# Editing a minibinder against a DUF177 domain-containing protein

The target is a DUF177 domain-containing protein from the Bacteroidota/Chlorobiota group.

Target sequence: MKTFLGFMLSIRIAELEDGVHELELTPSTDDLELDRALFRDIRIHAHLDRGRDRVLVVLDARAIAMLVCDRTLVDFEQPVQGTYSVLFAPPPLASRDLDAYEEVRPLLPSDLEIDLTDVTRDTLLLALPQRRVAPGADDVELQTRFGQADDGIDPRWEALRGLQTDD

Starting binder: DRRREEKVRMLEEYRRDLAAAKEAAFDAAMAAFDRATGGGASAFERRQVERVLKRIFLRDYYYEMEPFRRWIARQ

Predicted starting complex, target first:
């Protein structure tokens, strides 16, 4: 355990029967290594498709994000939602698995549980809005002043995020 | 007013600098992967690493921006 009070989000799979399982989870921000000033009311729906040697996990992560408006610097809250899929499968991992899922991780017969902490944390963080504008703040002095414009995220950052539309 | 405008400018500058730093870190990490594998990783394996690294660095960008937003708002 790396942190003194480090917590995690893990699901025991050793006793999980084959088939579909639907889990509702309410981890704390500490469980997900998140700042409690950023999120509240975290709710995770985990769809698990348990096979003999593999588990498909599809997460629907929801929370209330506690944000600061980029224009007025006033606090506001906004619901956020994100999804992510991970296949836990026996090695060696096949290329078709990597094409079908957002992430593929090894699963060994000796594994008794799967750790979803990092993917759940990341899904919530990536669900945060690019621009932080409170409802009604659009009318506050948006400057076209000399060199002051923010049309969204940096184009290089968008490329990293993969936001371009496919041709 | 004027103080708020200064804070908004500081916030925008930090955001640009942080985004540029994270993009540079991503580029460096991909270059390191390419060197370590010497071209031996398949294009498919490389794409998977790229997806994961994009997620990690973008996540870090969002997470690091929030404390600064809060700090600047309180100044």
């Amino acid at each position: 355990m790396k942190t003194f009070l480090g917590f995690m989000l893990s699901i025991r799979i050793a006793e999980l029967e084959d088939g579909v399982h639907e889990l509702e989870l309410t981890p704390s921000t500490d469980d997900l290594e998140l700042d409690r000033a950023l999120f509240r009311d975290i709710r995770i729906h985990a769809h698990l498709d348990r096979g003999r040697d593999r588990v498909l996990v599809v997460l629907d992560a929801r929370a209330i994000a506690m944000l600061v408006c980029d224009r007025t610097l006033v606090d506001f809250e906004q619901p956020v939602q994100g999804t992510y899929s991970v296949l836990f499968a026996p090695p060696p991992l096949a290329s078709r698995d990597l094409d079908a899922y957002e992430e593929v991780r090894p699963l060994l017969p000796s594994d008794l549980e799967i750790d979803l902490t990092d993917v759940t944390r990341d899904t919530l963080l990536l669900a945060l809005p690019q621009r932080r504008v409170a409802p009604g703040a659009d009318d506050v002095e948006l400057q076209t002043r000399f060199g002051q414009a923010d049309d969204g995220i940096d184009p290089r950052w968008e490329a990293l995020r993969g936001l371009q539309t496919d041709d | 007013d004027r103080r708020r405008e200064e804070k908004v400018r500081m916030l925008e500058e930090y955001r640009r600098d942080l985004a540029a730093a994270k993009e540079a870190a991503f580029d460096a990490a991909m270059a390191a992967f390419d060197r370590a594998t010497g071209g031996g990783a398949s294009a498919f394996e490389r794409r998977q690493v790229e997806r994961v690294l994009k997620r990690i660095f973008l996540r870090d960008y969002y997470y690091e921006m929030e404390p600064f937003r809060r700090w600047i708002a309180r100044q």

Every structure and outcome here comes from prediction, and none was measured.

1. Does E23Q undermine what the starting design does well? No, it is predicted to build on it. In the binder's first helix, E23 forms a salt bridge with target R156 but also sits near the like-charged D154. Neutral glutamine gives up both and only grazes target L160, so relief from repulsion may outweigh the lost bridge. This mutant becomes the incumbent, the best design so far.

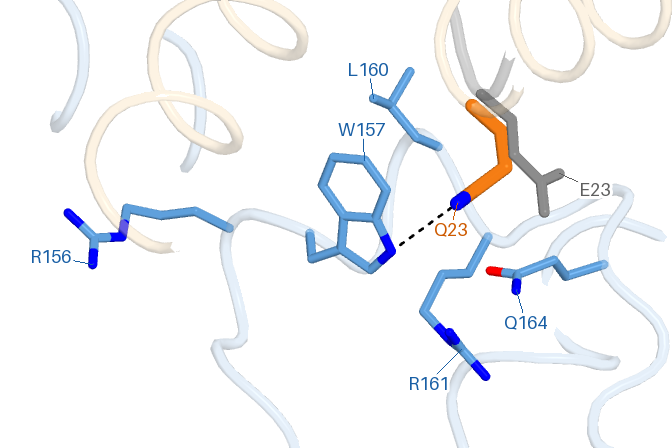
E23Q near target R156, W157 and L160, with the old side chain gray, the new one orange and target residues blue. Only one of the repeated predictions is pictured each time, with dashes for its possible hydrogen bonds; the text follows the consensus of the predictions, so the two can differ.

2. Would A19P bind better or worse than the incumbent? Neither; it is predicted to be about the same. This first-helix alanine rests against target L163, whereas proline just brushes D154 and W157. Proline usually strains a helix, but no net cost shows here. A19 stays.

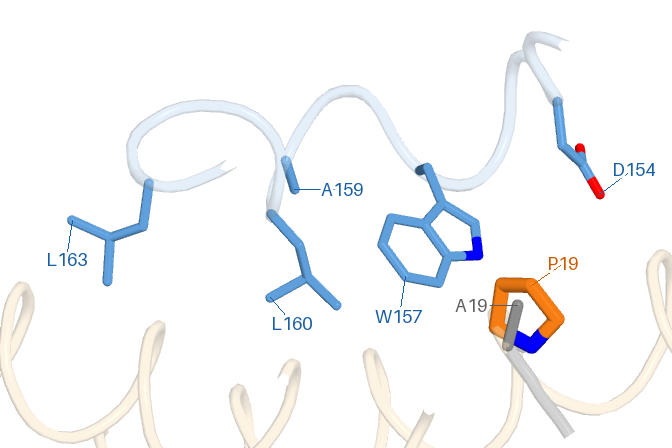
A19P with target D154, W157 and L163.

3. How does predicted affinity change with A19M? It rises. Methionine lies against target A159 instead of L163, and its long, flexible, nonpolar side chain may fit this surface better. The gain comes even though binder R47 loses its salt bridge to target D99. M19 joins Q23 in the incumbent.

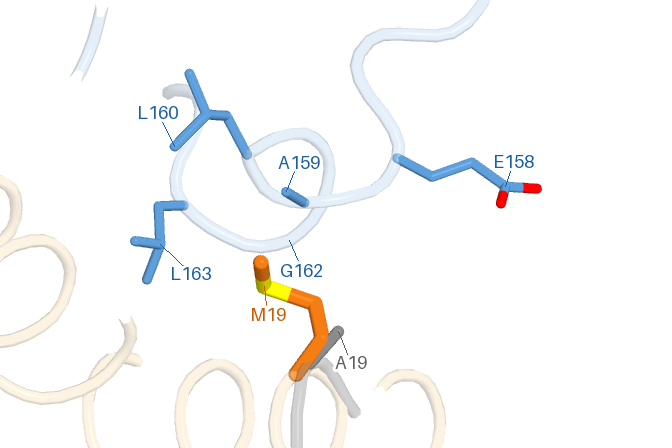
A19M with target A159, L160 and L163.

4. Is R51K+E66T likely to strengthen binding? No, the prediction is much weaker binding. Both positions lie in the binder's second helix. At 51, lysine trades a hydrogen bond to the backbone of target E102 for one to Y101. At 66, threonine loses glutamate's salt bridge with target R132, and the binder shifts. The lost bridge looks the likelier cause, though this pair cannot establish that.

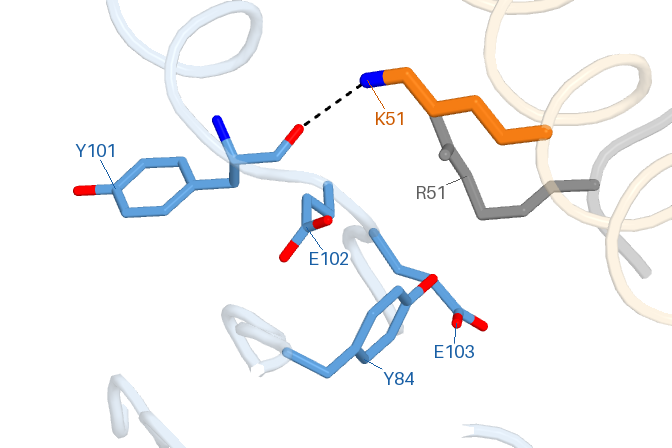
R51K with target Y84, Y101, E102 and E103.

5. Can I order R69G without worrying about losing binding? No, predicted binding drops. Late in the second helix, R69 makes a salt bridge with target D70 and lies against R132 despite their shared charge. Glycine offers only a faint touch on target V68, and the binder moves. Losing the bridge probably hurts, and glycine may also loosen the helix.

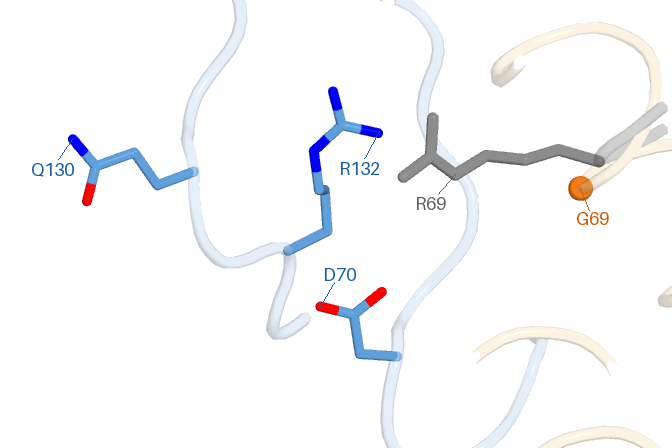
R69G with target D70, Q130 and R132.

6. Does F57A+W71E make this a weaker binder? No, it is predicted to make a stronger one. Neither second-helix position holds a steady target contact, before or after. With both bulky aromatics gone, the binder resettles: its L58 meets target W157, its R59 meets D122, and its R51 bonds to the backbone of Y101. The benefit seems indirect and cannot be assigned to either edit. Both enter the incumbent.

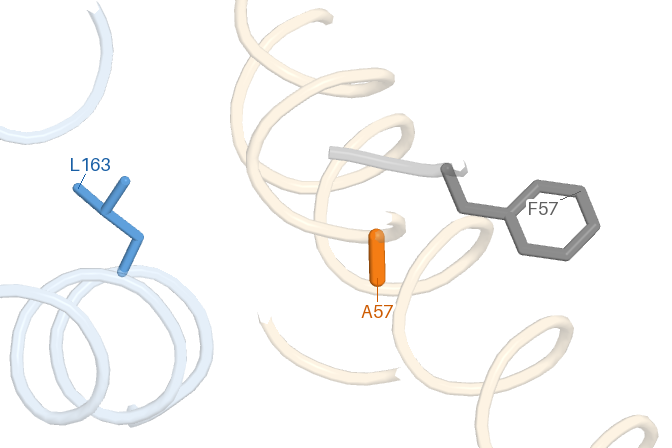
F57A with target L163.

7. Does R55H+L58M undermine the incumbent's strengths? Yes, severely, according to the prediction. In the middle of the second helix, R55 forms salt bridges with target E103, D118 and D122. Histidine, shorter and mostly uncharged, keeps only the contact with Y84. Methionine at 58 retains leucine's contacts with target L126 and W157 and adds L160. That points toward the lost bridges, although the edits are not separated.

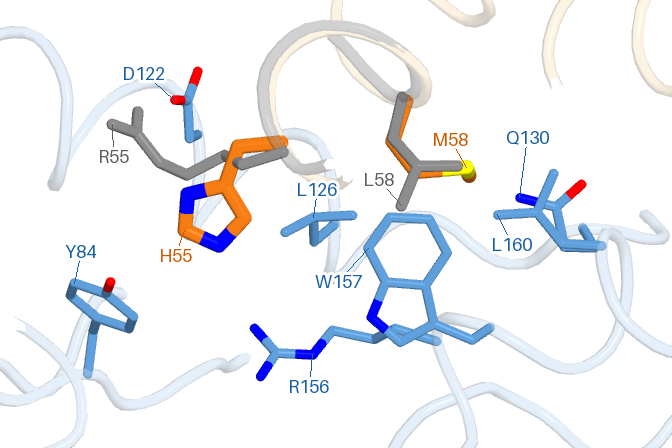
R55H+L58M with target Y84, D122, L126, W157 and L160.

8. Would R51K+Y62A bind better or worse than the incumbent? Worse, in the model. Binder R51 now hydrogen-bonds to the target backbone at L98, Y101 and E102, and lysine misses E102. Further along the second helix, Y62 covers target L125, L126 and L128, while alanine reaches only L125. Either loss could account for the decline.

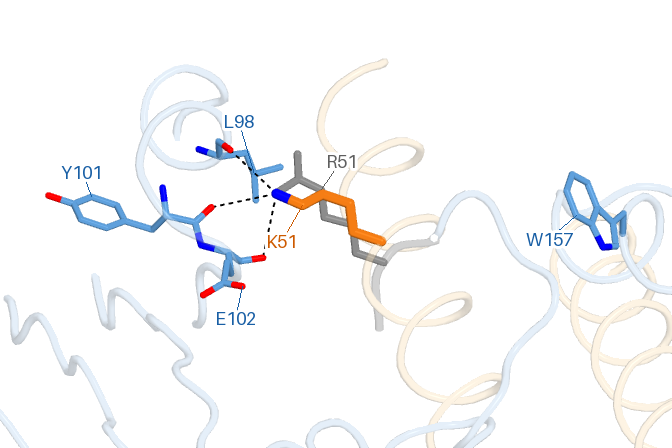
R51K with target L98, Y101 and E102.

9. What does D1G+K54A do to predicted affinity? It falls sharply. Position 1, at the binder's tip, has no steady target contact with either residue. In the second helix, K54 only skims target W157, and alanine settles against L160. The binder shifts and its R4 loses a hydrogen bond to the backbone of target R71, but the contacts do little to explain so large a drop.

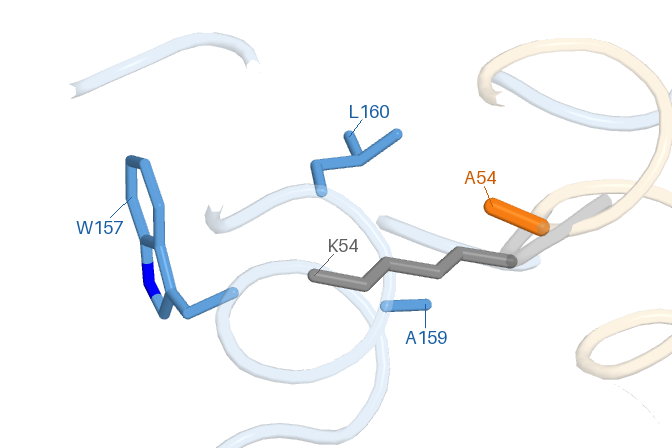
K54A with target W157, A159 and L160.

10. Is R15H+R51N likely to strengthen binding? No, it is predicted to weaken it. First-helix position 15 has no lasting target contact as either arginine or histidine. Asparagine at 51 loses arginine's bonds to the target backbone and merely grazes E102. It may simply be too short, though a contribution from R15H cannot be excluded.

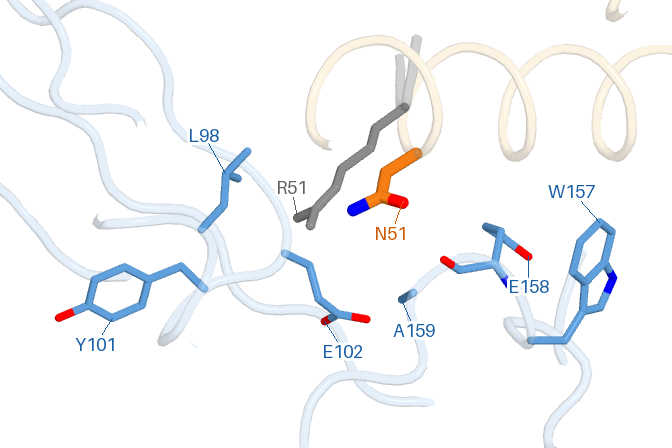
R51N with target L98, Y101 and E102.

11. Can I order Y62A without worrying about losing binding? No, binding is expected to drop. Alanine again keeps target L125 but leaves L126 and L128. The binder shifts, and its R55 gains hydrogen bonds but loses the salt bridge to target E103. Y62A is thus costly without R51K, probably because a methyl group cannot cover the leucine patch as a ring does.

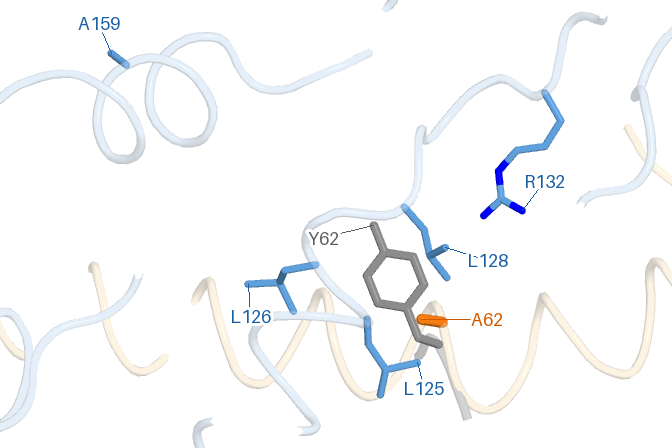
Y62A with target L125, L126 and L128.

12. Does R15H+L58Y make this a weaker binder? Yes, the prediction is weaker. Position 15 still makes no steady contact, and tyrosine at 58 meets target L126 and W157 just as leucine does. The binder moves, however, and its Y62 comes off target L126. Tyrosine's bulk or hydroxyl might fit poorly in this greasy spot, but R15H could also be responsible.

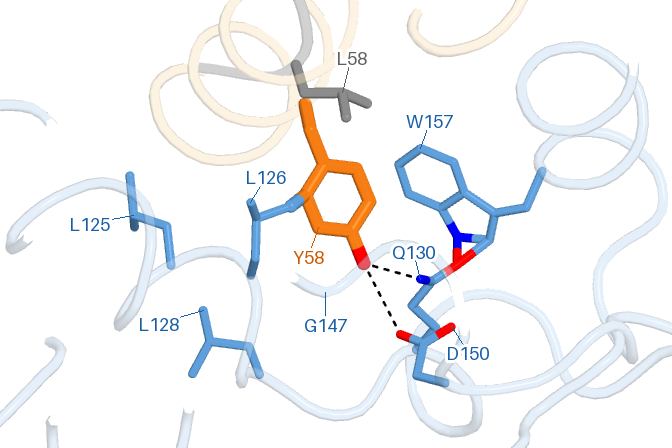
L58Y with target L125, L126, L128 and W157.

13. Does R69G undermine the incumbent now that it carries F57A+W71E? Yes, and the predicted loss is large. Here R69 leans on target V68 as well as pairing with D70, while glycine hardly reaches V68. Binder R15 picks up a salt bridge to D70 without rescuing the mutant, which suggests that where the charge comes from matters, or that glycine itself harms the helix.

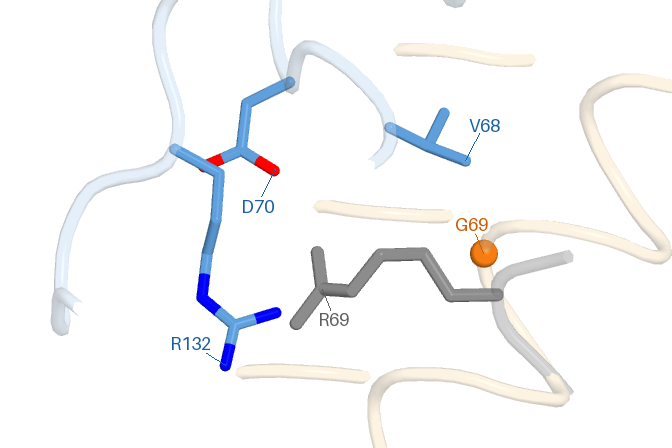
R69G with target V68, D70 and R132.

14. Would I72L bind better or worse than the incumbent? It is modelled as worse. Neither residue, near the end of the second helix, steadily touches the target. Yet the binder shifts, with its R4 releasing target R71 and L73 and its R69 leaving V68. Altered packing within the binder is a possible cause, but the contacts cannot confirm it.

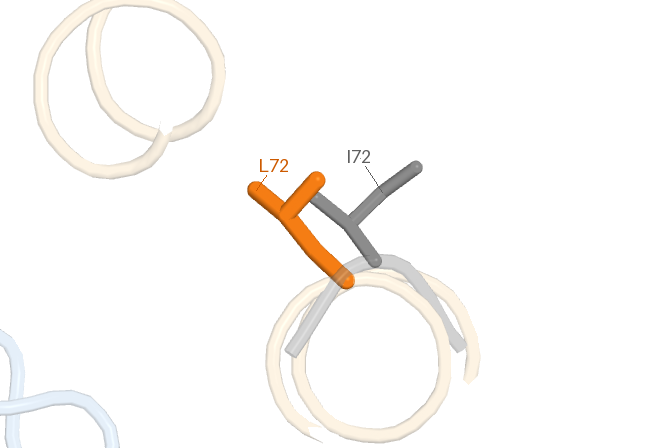
I72L, with no target residue close enough to be drawn.

15. How does predicted affinity respond to R51H+Y61L? It falls steeply. Histidine at 51 keeps the bond to target E102's backbone and adds one to Y84, but lets go of L98 and Y101. Second-helix Y61 has no steady target contact, and leucine scarcely reaches target F146. Arginine's reach again looks valuable, although Y61L may share the blame.

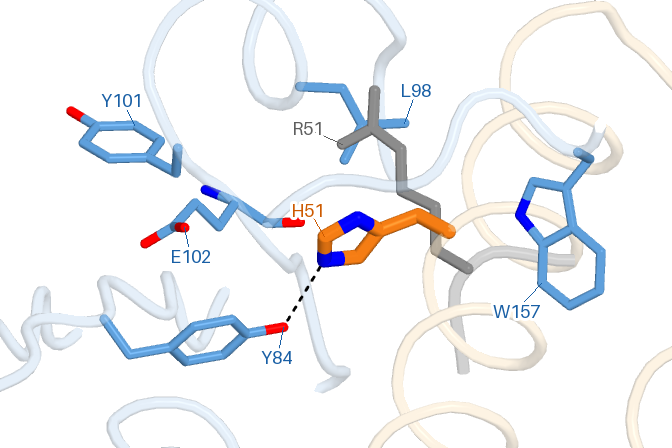
R51H with target Y84, L98, Y101 and E102.

16. Is E66T likely to strengthen binding? No, predicted binding is far weaker. Binder E66 lies against target L38 and L128 and forms a salt bridge with R132, all in loops. Short, neutral threonine keeps only L38. This edit is damaging alone, so it could explain the earlier R51K+E66T result, and it suggests that the site needs length and negative charge.

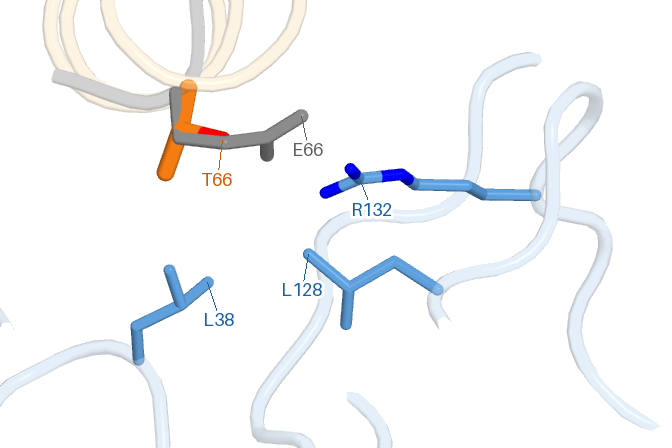
E66T with target L38, L128 and R132.

17. Can I order Y63F+E66Q without worrying about losing binding? No, a large drop is predicted. Without tyrosine's hydroxyl, second-helix position 63 loses its hydrogen bond to the backbone of target E33. It also leaves R121 but keeps L125. Glutamine at 66 swaps the salt bridge with target R132 for a hydrogen bond and loses L128. This fits a need for charge at 66, though Y63F may matter too.

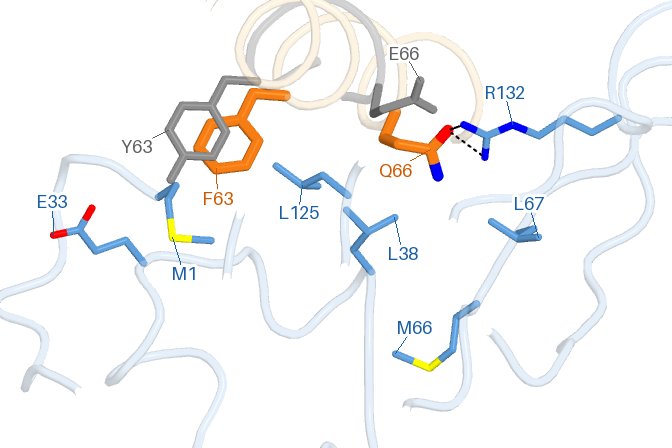
Y63F+E66Q with target E33, L38, L125 and R132.

18. Does L58F make this a weaker binder? No, predicted binding is about unchanged. Phenylalanine keeps leucine's contacts with target L126 and W157 and adds L160. The site evidently has room for a nonpolar ring, but the extra contact brings no clear gain, so L58 stays.

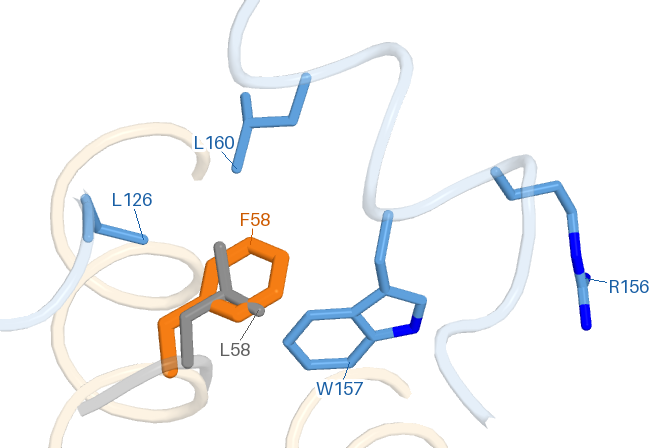
L58F with target L126, W157 and L160.

The best design overall is the sixth mutant, which carries A19M+E23Q+F57A+W71E. It is predicted to bind far better than the start, and its interface is modelled with confidence.

Final binder: DRRREEKVRMLEEYRRDLMAAKQAAFDAAMAAFDRATGGGASAFERRQVERVLKRIALRDYYYEMEPFRREIARQ

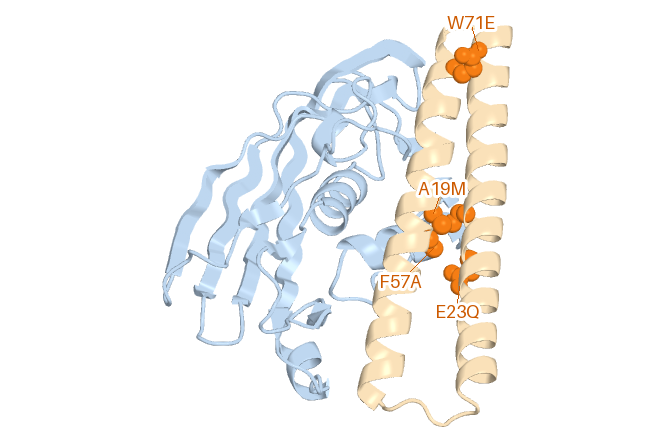
The final complex, with the target pale blue, the binder pale orange and side chains that differ from the start as orange spheres.

So what does this target want? The predictions favor an interface carried mainly by the binder's second helix. The clearest evidence, from single edits, supports glutamate at 66 for target R132, arginine at 69 for target D70, and a large ring at 62 over target L125, L126 and L128. At 58, either leucine or phenylalanine suits target L126 and W157.

Paired edits suggest, less firmly, keeping arginine at 55 for target E103, D118 and D122, arginine at 51 for the target backbone at L98, Y101 and E102, and tyrosine at 63 for the backbone of target E33. Binder R4, K7 and V8 against target L73, F44 against L98, and R47 paired with D99 also contribute contacts, but were never varied.

On the first helix, the predictions favor methionine at 19 and neutral glutamine at 23, near the target helix bearing L160. They argue against shortening or neutralizing the side chains that form the second helix's salt bridges, and against assuming that positions away from the target are free to change: F57A+W71E improves predicted binding, while the seemingly mild I72L weakens it.